Antibody Fv variants against citrate lyase acyl carrier protein

Target, bacterial citrate lyase acyl carrier protein: MTPKFKAQAGTFESSDIMILIEPVQPDTGRQVDISSTVILQFEADITKTIIQVLDELEIKDVHLIAKDKGALNQTIRARVETAIKRSLGIQKGTL

Starting Fv: VH: QITLKESGPTLVKPTQTLTLTCTFSGFSASDSQLAISWIRQPPGKALEWLASIYFNGLKNYNPSLKSRLTVTKDTSKNQVVLTMTNMDPVDTATYYCARSELRIFDYWGQGTLVTVSS VL: DIQMTQSPSSLSTSVGDRVTITCRASQDIVWGLAWYQQKPGKAPKLLIYDADTLQSGVASRFSGSGSGTDFTFTISSLQPEDVATYFCQQDDYLPLTFGQGTKLEIK

The two are predicted to dock like this:
Amino acid sequence: MTPKFKAQAGTFESSDIMILIEPVQPDTGRQVDISSTVILQFEADITKTIIQVLDELEIKDVHLIAKDKGALNQTIRARVETAIKRSLGIQKGTL
Amino acid sequence: QITLKESGPTLVKPTQTLTLTCTFSGFSASDSQLAISWIRQPPGKALEWLASIYFNGLKNYNPSLKSRLTVTKDTSKNQVVLTMTNMDPVDTATYYCARSELRIFDYWGQGTLVTVSS
Amino acid sequence: DIQMTQSPSSLSTSVGDRVTITCRASQDIVWGLAWYQQKPGKAPKLLIYDADTLQSGVASRFSGSGSGTDFTFTISSLQPEDVATYFCQQDDYLPLTFGQGTKLEIK
């Protein structure tokens, strides 16, 4: 699947992550840009969690920008999934 | 030490194509979160973002200028090239290249003034 | 496109005074706003990003605040070296857009 619309999910509140999805052309691949308030080791875990969700949703071509304020992995997963579904035109569930 | 420098012609005639080169150093071209961006400033006017290119090849263009702009990279030379077609006197500006991360410009070149006139 | 409108367009004050510059976006900014300083004949320098975060190596007299459409840049005590033009920049929507600038001078 390839995102069709710019979409976002999350907040800049403490313990949350803000996700922006921008569509790219097919066969561009993934661009994942992360800024976080946590230490470097946890940034790698944030990246891994984001990639896992992209893999699960079979998203091969996307520009994803993330600004993290200490989100838990389950929050990261939820925000990425919501942003991707919005970018596909699926806002509250699978069609 | 992070540096960027613009090079190219300072005078271009209307309808000609402008080609500018940004040569950079002091940071890795393998960092996929970084981009090189082009921004211009007409005399006495606001800055205008033109294009960005990420080191993995992802490109973004200002939609109002997209048909006239091409941005390319040569990471083996630490260079990014901007091409802008069909130049007009209103395109007279100082052209900057800058390093971008998360869509902000943390290091800038000195800029080069390009004058478009007959 | 998001238009960024700065106020005032120019300002003349004394060393030691508090300086306030505002930036208004034509629609809500969710991701953040940057502030730049540009001295005559030089490139811009990043001072603040994400509306309120000071760039490394920037003096603590500079600060930023705001959210939504209204953003403020403050110099707590003006120094002679702060004579410059200041620009805001939104990073939320493409095309990336800048304010028209505020020229700051010392009396």
């Amino acid at each position: 699947m390839t995102p069709k619309f710019k979409a976002q999910a999350g907040t800049f509140e403490s313990s949350d992550i803000m996700i922006l999805i921008e569509p790219v052309q097919p066969d561009t691949g993934r661009q994942v840009d992360i800024s976080s308030t946590v230490i470097l080791q946890f940034e790698a875990d944030i990246t891994k969690t984001i990639i896992q969700v992209l893999d699960e949703l079979e998203i091969k071509d996307v520009h994803l920008i993330a600004k993290d304020k200490g989100a838990l992995n389950q929050t990261i997963r939820a925000r990425v999934e919501t942003a991707i579904k919005r970018s596909l035109g699926i806002q509250k569930g699978t069609l | 030490q992070i540096t960027l420098k613009e090079s190219g012609p300072t005078l271009v005639k209307p309808t000609q194509t402008l080609t500018l080169t940004c040569t950079f150093s002091g940071f890795s071209a393998s960092d996929s979160q970084l981009a090189i961006s082009w921004i211009r400033q007409p005399p006495g006017k606001a800055l205008e973002w033109l294009a960005s290119i990420y080191f993995n090849g992802l490109k973004n263009y200002n939609p109002s200028l997209k048909s006239r702009l091409t941005v390319t990279k040569d990471t083996s030379k630490n260079q990014v090239v901007l091409t802008m077609t069909n130049m007009d006197p209103v395109d007279t500006a100082t052209y900057y290249c800058a390093r971008s991360e998360l869509r902000i410009f943390d290091y800038w070149g000195q800029g080069t003034l390009v004058t478009v006139s007959s | 496109d998001i238009q960024m409108t700065q106020s005032p367009s120019s300002l003349s004050t004394s060393v030691g005074d508090r300086v306030t510059i505002t930036c208004r976006a034509s629609q809500d900014i969710v991701w953040g706003l940057a502030w730049y300083q540009q001295k005559p004949g030089k490139a811009p320098k990043l001072l603040i990003y994400d509306a309120d975060t000071l760039q490394s190596g920037v003096a603590s007299r500079f600060s930023g605040s705001g959210s939504g459409t209204d953003f403020t840049f403050t110099i707590s005590s003006l120094q002679p070296e702060d004579v410059a033009t200041y620009f805001c920049q939104q990073d939320d929507y493409l095309p990336l857009t800048f304010g028209q600038g505020t020229k700051l001078e010392i009396k």

The site lay mostly on the target's strands. VH covered V24, Q31, D33, I34, S35 and H63 and reached the acidic E22. VL met a hydrophobic patch around M18, L20 and I65, along with the lysines K6 and K67. Binder residues are labelled VH or VL here, and all others belong to the target. Numbering is sequential along each chain and follows no antibody scheme.

All structures and binding outcomes were computed, not measured in the lab. Each trial made a substitution in the best design so far, called the incumbent.

Trial 1 was VH R103F in CDR-H3, where the arginine formed a salt bridge with target E22 and lay against I65. Introducing it brought a steep decline in predicted binding. No reliable pose emerged, but a likely cause was that phenylalanine has no charge to pair with E22.

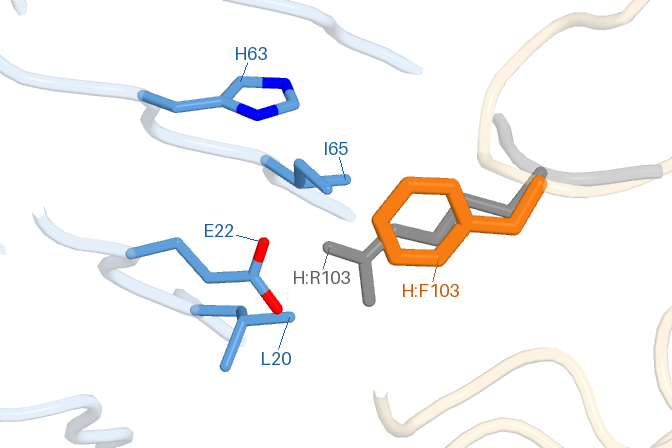
VH R103F overlaid on the earlier pose near target L20, E22, H63 and I65, with the old side chain gray, the new one orange and target residues blue. The close-ups each come from a single predicted structure, whose polar contacts are dashed; a bond that most other predictions lack is treated as absent in the text.

Trial 2, VH R103W, put tryptophan in place of the same arginine beside E22 and I65. What this did to modelled binding, relative to the incumbent, was reduce it sharply. The complex was again uncertain. A larger ring apparently could not replace the salt bridge either.

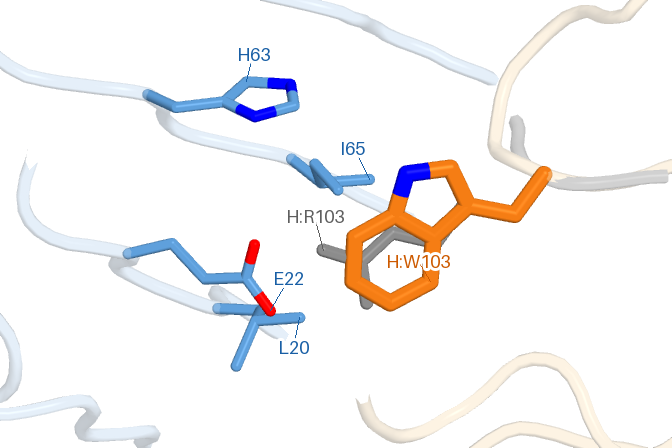
VH R103W overlaid on the earlier pose, with target L20, E22, H63 and I65.

Trial 3, VL D50R, reversed the charge of a CDR-L2 aspartate that paired with target K67. Versus the incumbent, the variant was predicted to bind far worse. It could not be placed with confidence, though repulsion between arginine and lysine was a plausible explanation.

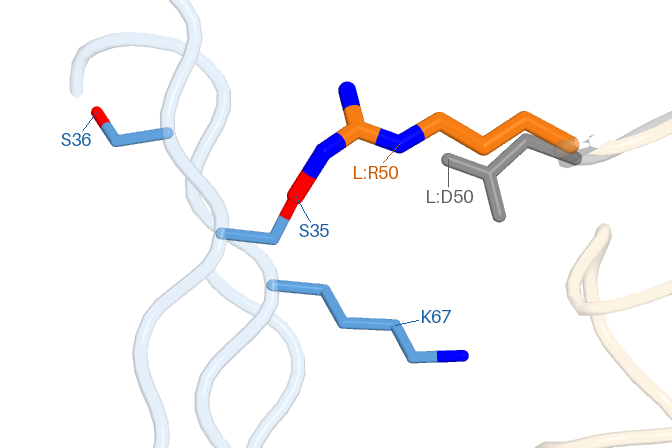
VL D50R with target S35, S36 and K67.

Trial 4 was VL W31F in CDR-L1. The tryptophan spread across target F12, M18, I19, L20, I65, A66 and K67, and its backbone hydrogen-bonded to K67. Against the incumbent, the variant won on predicted binding and was carried forward. Phenylalanine kept M18, L20, I65, K67 and the backbone bond. Elsewhere, VL D50 settled against K67, VL D92 gained a hydrogen bond to Q8, and VH Q33 came to rest on I34. The smaller ring may have covered the core of the patch while letting its neighbors seat more closely.

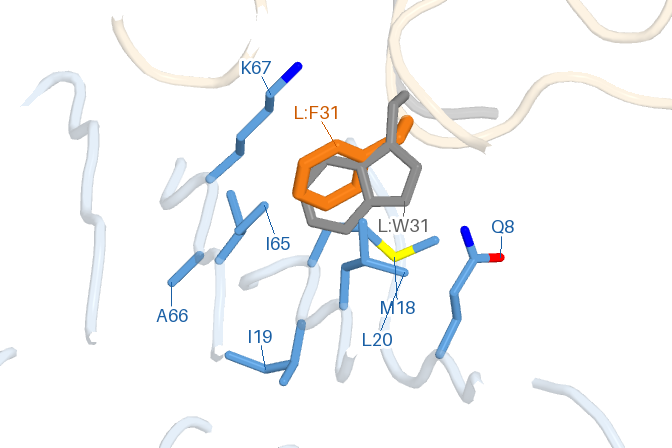
VL W31F with target Q8, M18, I19, L20, I65, A66 and K67.

Trial 5, VL D92V, replaced a CDR-L3 aspartate that made a salt bridge with target K6 and a hydrogen bond to Q8. The computed effect on binding was strongly unfavorable. The model gave no dependable pose, perhaps because valine's side chain can make neither polar interaction.

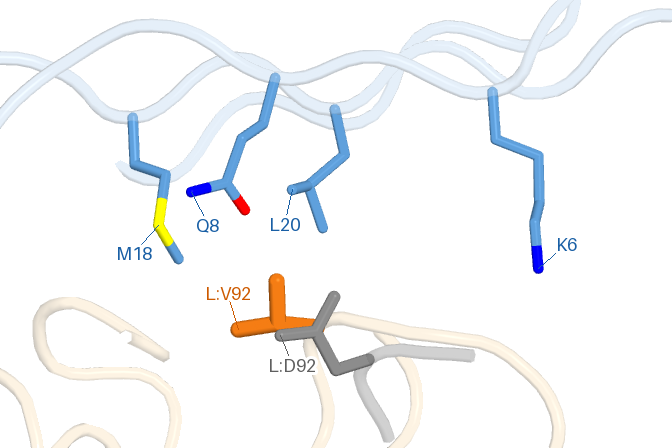
VL D92V with target K6, Q8, M18 and L20.

Trial 6 was VL D50W, at the aspartate that now both leaned on K67 and paired with its charge. The predicted change in binding was a large decrease. The geometry was unresolved, but the lysine had presumably lost a charged partner that an indole could not replace.

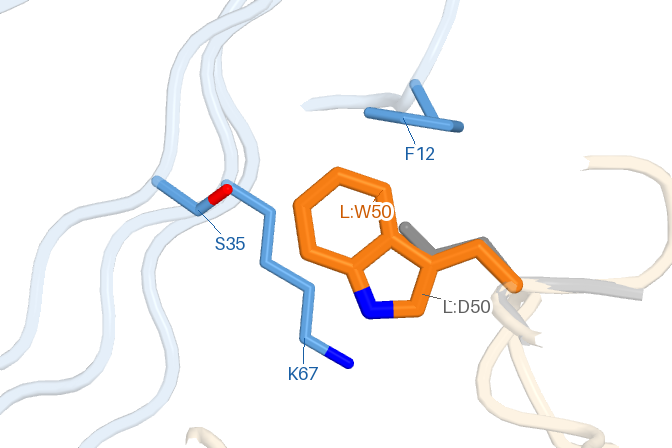
VL D50W with target F12, S35 and K67.

Trial 7, VL D50F, exchanged that same partner of K67 for a smaller aromatic. With it came a severe drop in expected binding, and again no trustworthy pose. Since arginine, tryptophan and phenylalanine fared alike, the position seemed to need the aspartate's negative charge, its small size, or both.

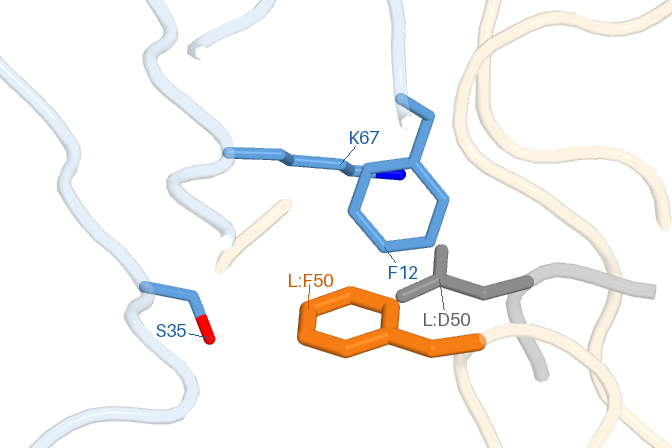
VL D50F with target F12, S35 and K67.

Trial 8, VL D92F, returned to the aspartate that engaged K6 and Q8. Relative to the incumbent, it greatly reduced predicted binding. The ring lay on M18 instead. VL V30 and VL F31 picked up F12, but VL F31 left M18 and L20, and VH Q33 no longer rested on I34. As with valine, the missing polar bonds were the probable cost, perhaps compounded here by competition for the hydrophobic patch.

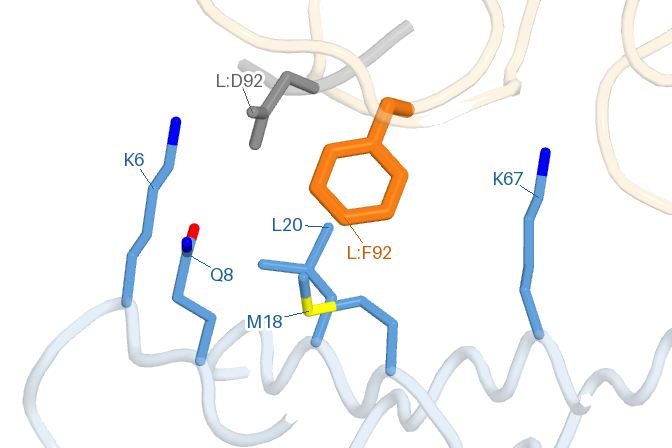
VL D92F with target K6, Q8, M18, L20 and K67.

Trial 9 was VH Q33V in CDR-H1. The glutamine lay along target D33 and I34 and hydrogen-bonded to the I34 backbone. The variant was modelled as binding much worse than the incumbent, and its placement was uncertain. Valine, short and nonpolar, probably left that backbone without its partner.

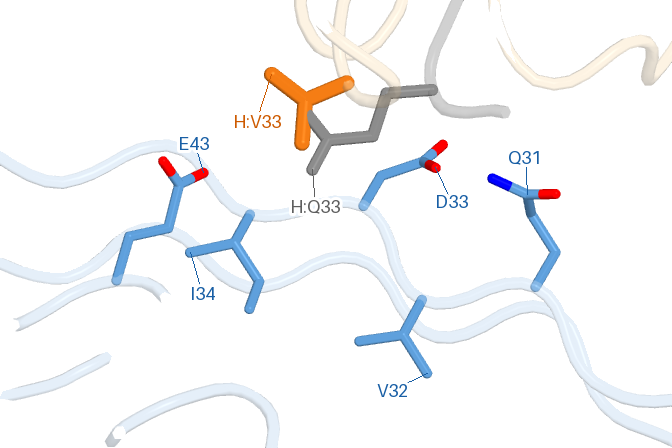
VH Q33V with target Q31, V32, D33, I34 and E43.

Trial 10, VH N56K, changed a CDR-H2 asparagine that hydrogen-bonded to target Q31. It beat the incumbent on computed binding and took its place. The lysine bonded to the backbone of R30 instead, suggesting that a longer donor could reach a main-chain carbonyl there. The gain came even though VL D92 lost its bond to Q8 and VH R103 stopped lying against E22, while keeping its salt bridge.

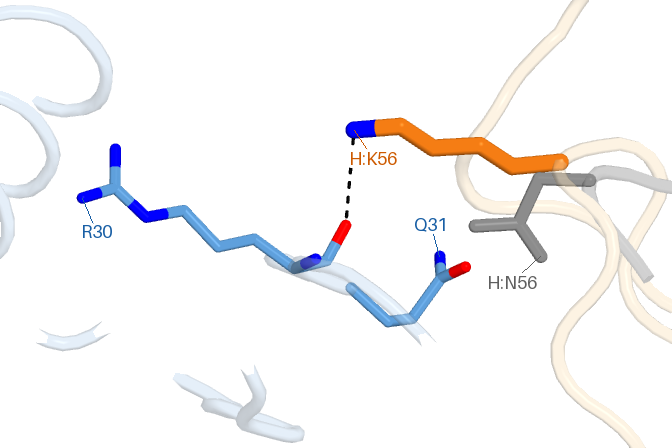
VH N56K with target R30 and Q31.

Trial 11 was VH L102F, at a CDR-H3 leucine seated against target D33 and S35. Its effect on predicted binding was highly unfavorable. The phenylalanine found no consistent contact, and the Fv shifted on the target. The rigid ring may not have fitted the space that held leucine.

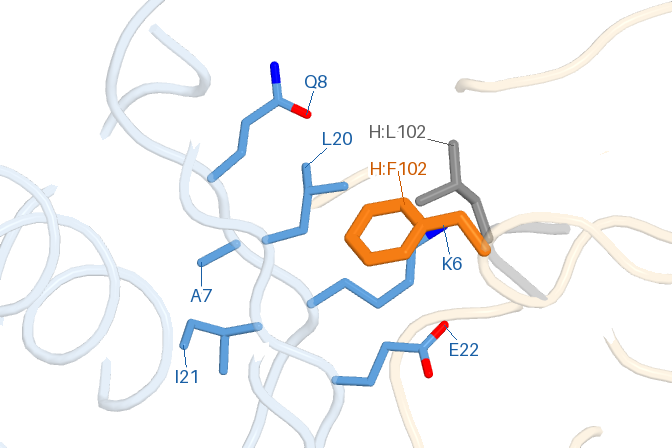
VH L102F with the old binder overlaid on the new pose, showing target K6, A7, Q8, L20, I21 and E22.

Trial 12 repeated VH Q33V, now alongside VH K56. The glutamine still touched D33 and bonded to the I34 backbone. The change in modelled binding was a large decrease. This time valine could be placed, but it only grazed Q31, V32 and D33, supporting the idea that the position needed reach and a polar tip.

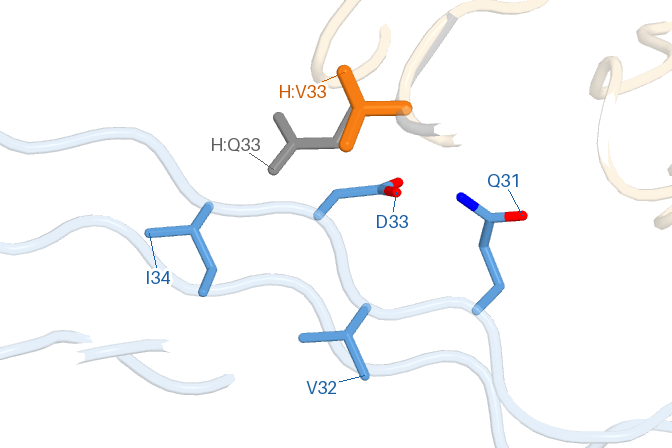
VH Q33V with target Q31, V32, D33 and I34.

Trial 13 applied VH R103F to the same incumbent, whose arginine paired with E22 and touched I65. Introducing it lowered predicted binding steeply. The Fv adopted a different pose, with the ring against K6, E22 and P23, which suggested that the salt bridge had helped set its orientation.

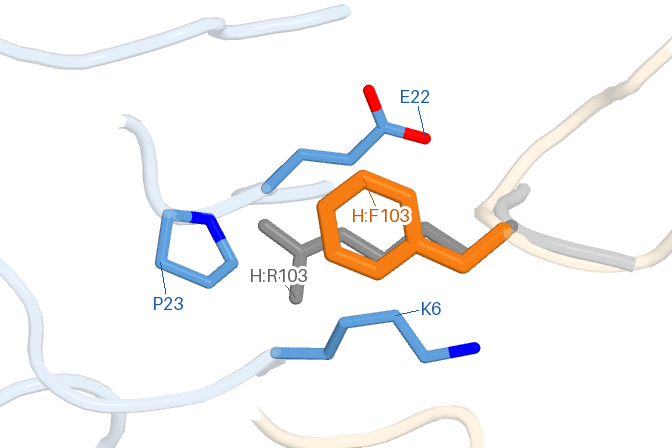
VH R103F with the old binder overlaid on the new pose, showing target K6, E22 and P23.

Trial 14, VH E101R, reversed the charge of a CDR-H3 glutamate that had no persistent target contact. What it did to expected binding was improve it, and the variant became the incumbent. The arginine hydrogen-bonded to the I34 backbone, VH L58 gained contact with T28, and VH R103 lay against E22 again. A long donor apparently put an idle position to work, and removing an acid in the vicinity of target D33 may also have helped.

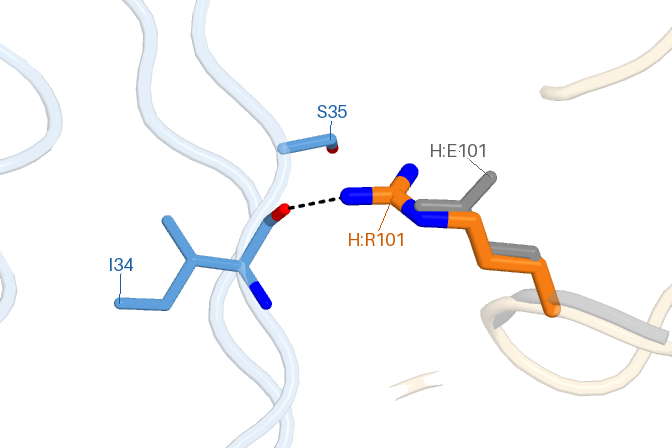
VH E101R with target I34 and S35.

Trial 15 was VH K56R, at the lysine bonded to the R30 backbone. Versus the incumbent, it was predicted to bind about equally well, so lysine stayed. Arginine made the same bond, implying that either long, basic side chain could serve.

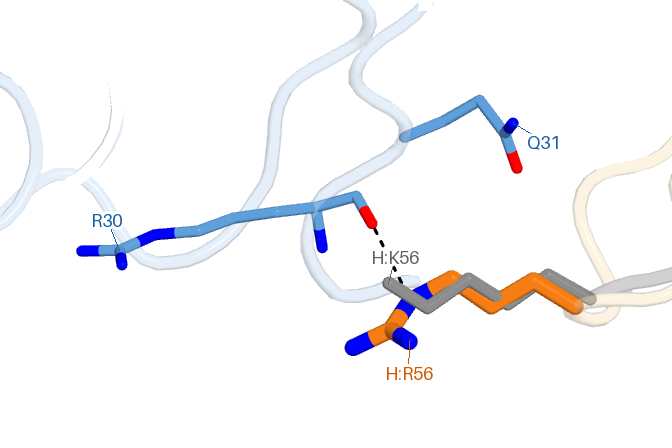
VH K56R with target R30 and Q31.

Trial 16, VL D91R, replaced a CDR-L3 aspartate that formed a salt bridge with K67. Against the incumbent, it lost heavily on predicted binding. The arginine put a positive charge close to K67. VL D50 no longer leaned on that lysine, VL D92 lost its salt bridge with K6, and VH R101 lost its bond to I34. Local repulsion seemed to have unsettled both chains.

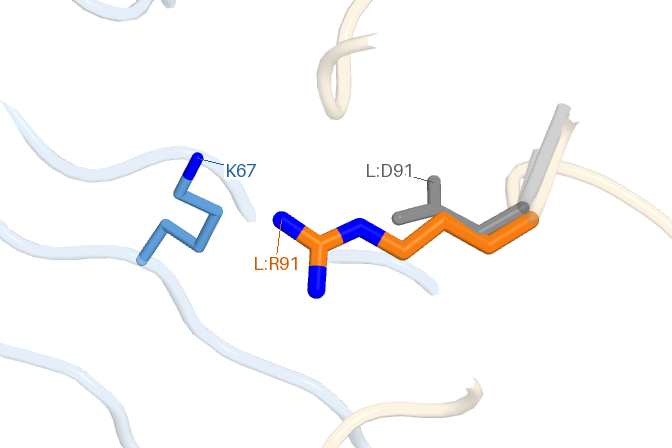
VL D91R with target K67.

Trial 17 was VL F31T, at the phenylalanine that covered M18, L20, I65 and K67 and bonded to K67 through its backbone. The computed effect on binding was unfavorable. Threonine touched only F12 and was probably too small to cover the patch. Read with trial 4, this pointed to a preference for a medium-sized hydrophobic side chain.

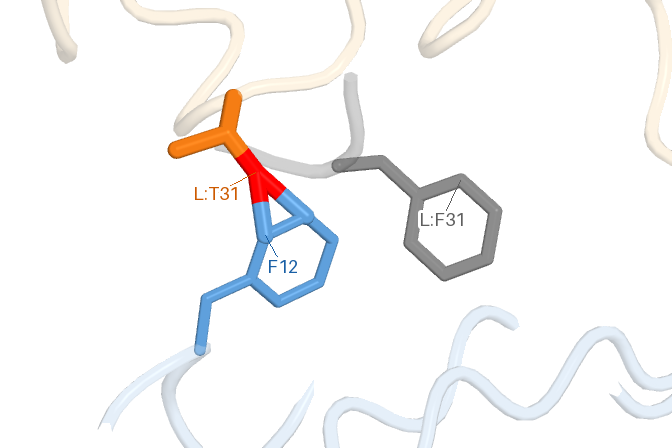
VL F31T with the old binder overlaid on the new pose, showing target F12.

Trial 18 tested VH R103F with VH R101 now nearby. VH R103 lay against E22 and I65 and retained its salt bridge with E22. The predicted change in binding was a large decrease, and no credible pose was found. The added arginine in the loop apparently could not stand in as the partner of E22.

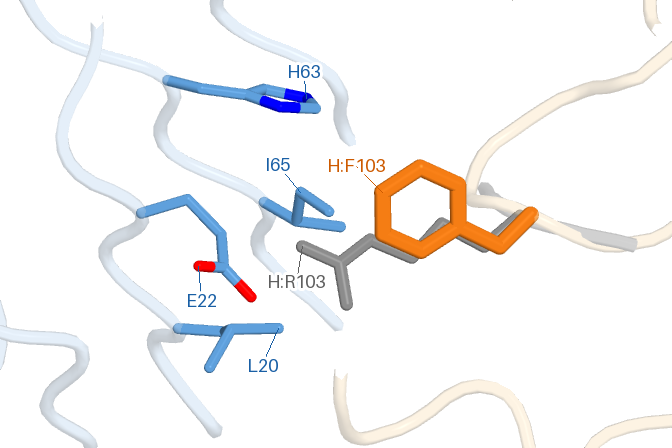
VH R103F overlaid on the earlier pose, with target L20, E22, H63 and I65.

The best design overall carried VH N56K/E101R and VL W31F, and was predicted to bind far better than the starting Fv, with a confidently modelled interface.

Final Fv: VH: QITLKESGPTLVKPTQTLTLTCTFSGFSASDSQLAISWIRQPPGKALEWLASIYFKGLKNYNPSLKSRLTVTKDTSKNQVVLTMTNMDPVDTATYYCARSRLRIFDYWGQGTLVTVSS VL: DIQMTQSPSSLSTSVGDRVTITCRASQDIVFGLAWYQQKPGKAPKLLIYDADTLQSGVASRFSGSGSGTDFTFTISSLQPEDVATYFCQQDDYLPLTFGQGTKLEIK

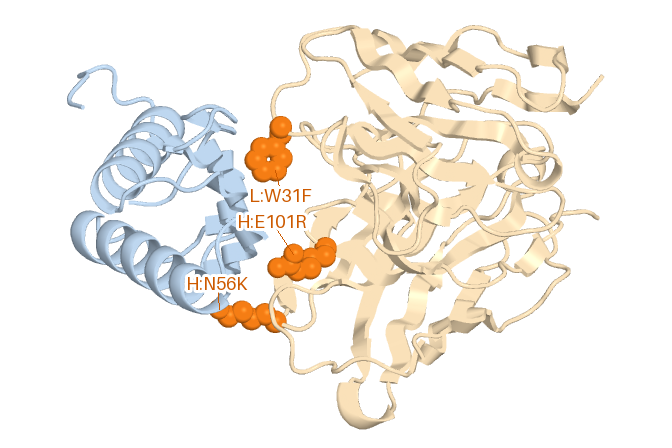
The whole final complex, with the target pale blue, the binder pale orange and the side chains changed by VH N56K/E101R and VL W31F as orange spheres.

The predictions favored a binder that matched this target's charges: arginine at VH 103 for E22, aspartates at VL 50 and VL 91 for K67, and aspartate at VL 92 for K6. On the patch formed by M18, L20 and I65, they preferred phenylalanine at VL 31 to both the larger tryptophan and the smaller threonine. They also favored long hydrogen-bonding side chains that reached the target's backbone, namely glutamine at VH 33 and arginine at VH 101 for I34, and lysine or arginine at VH 56 for R30. Leucine suited VH 102, against D33 and S35. The substitutions to avoid, by these predictions, were aromatic or aliphatic replacements for the salt-bridging residues, positive charge beside K67, valine at VH 33 and phenylalanine at VH 102.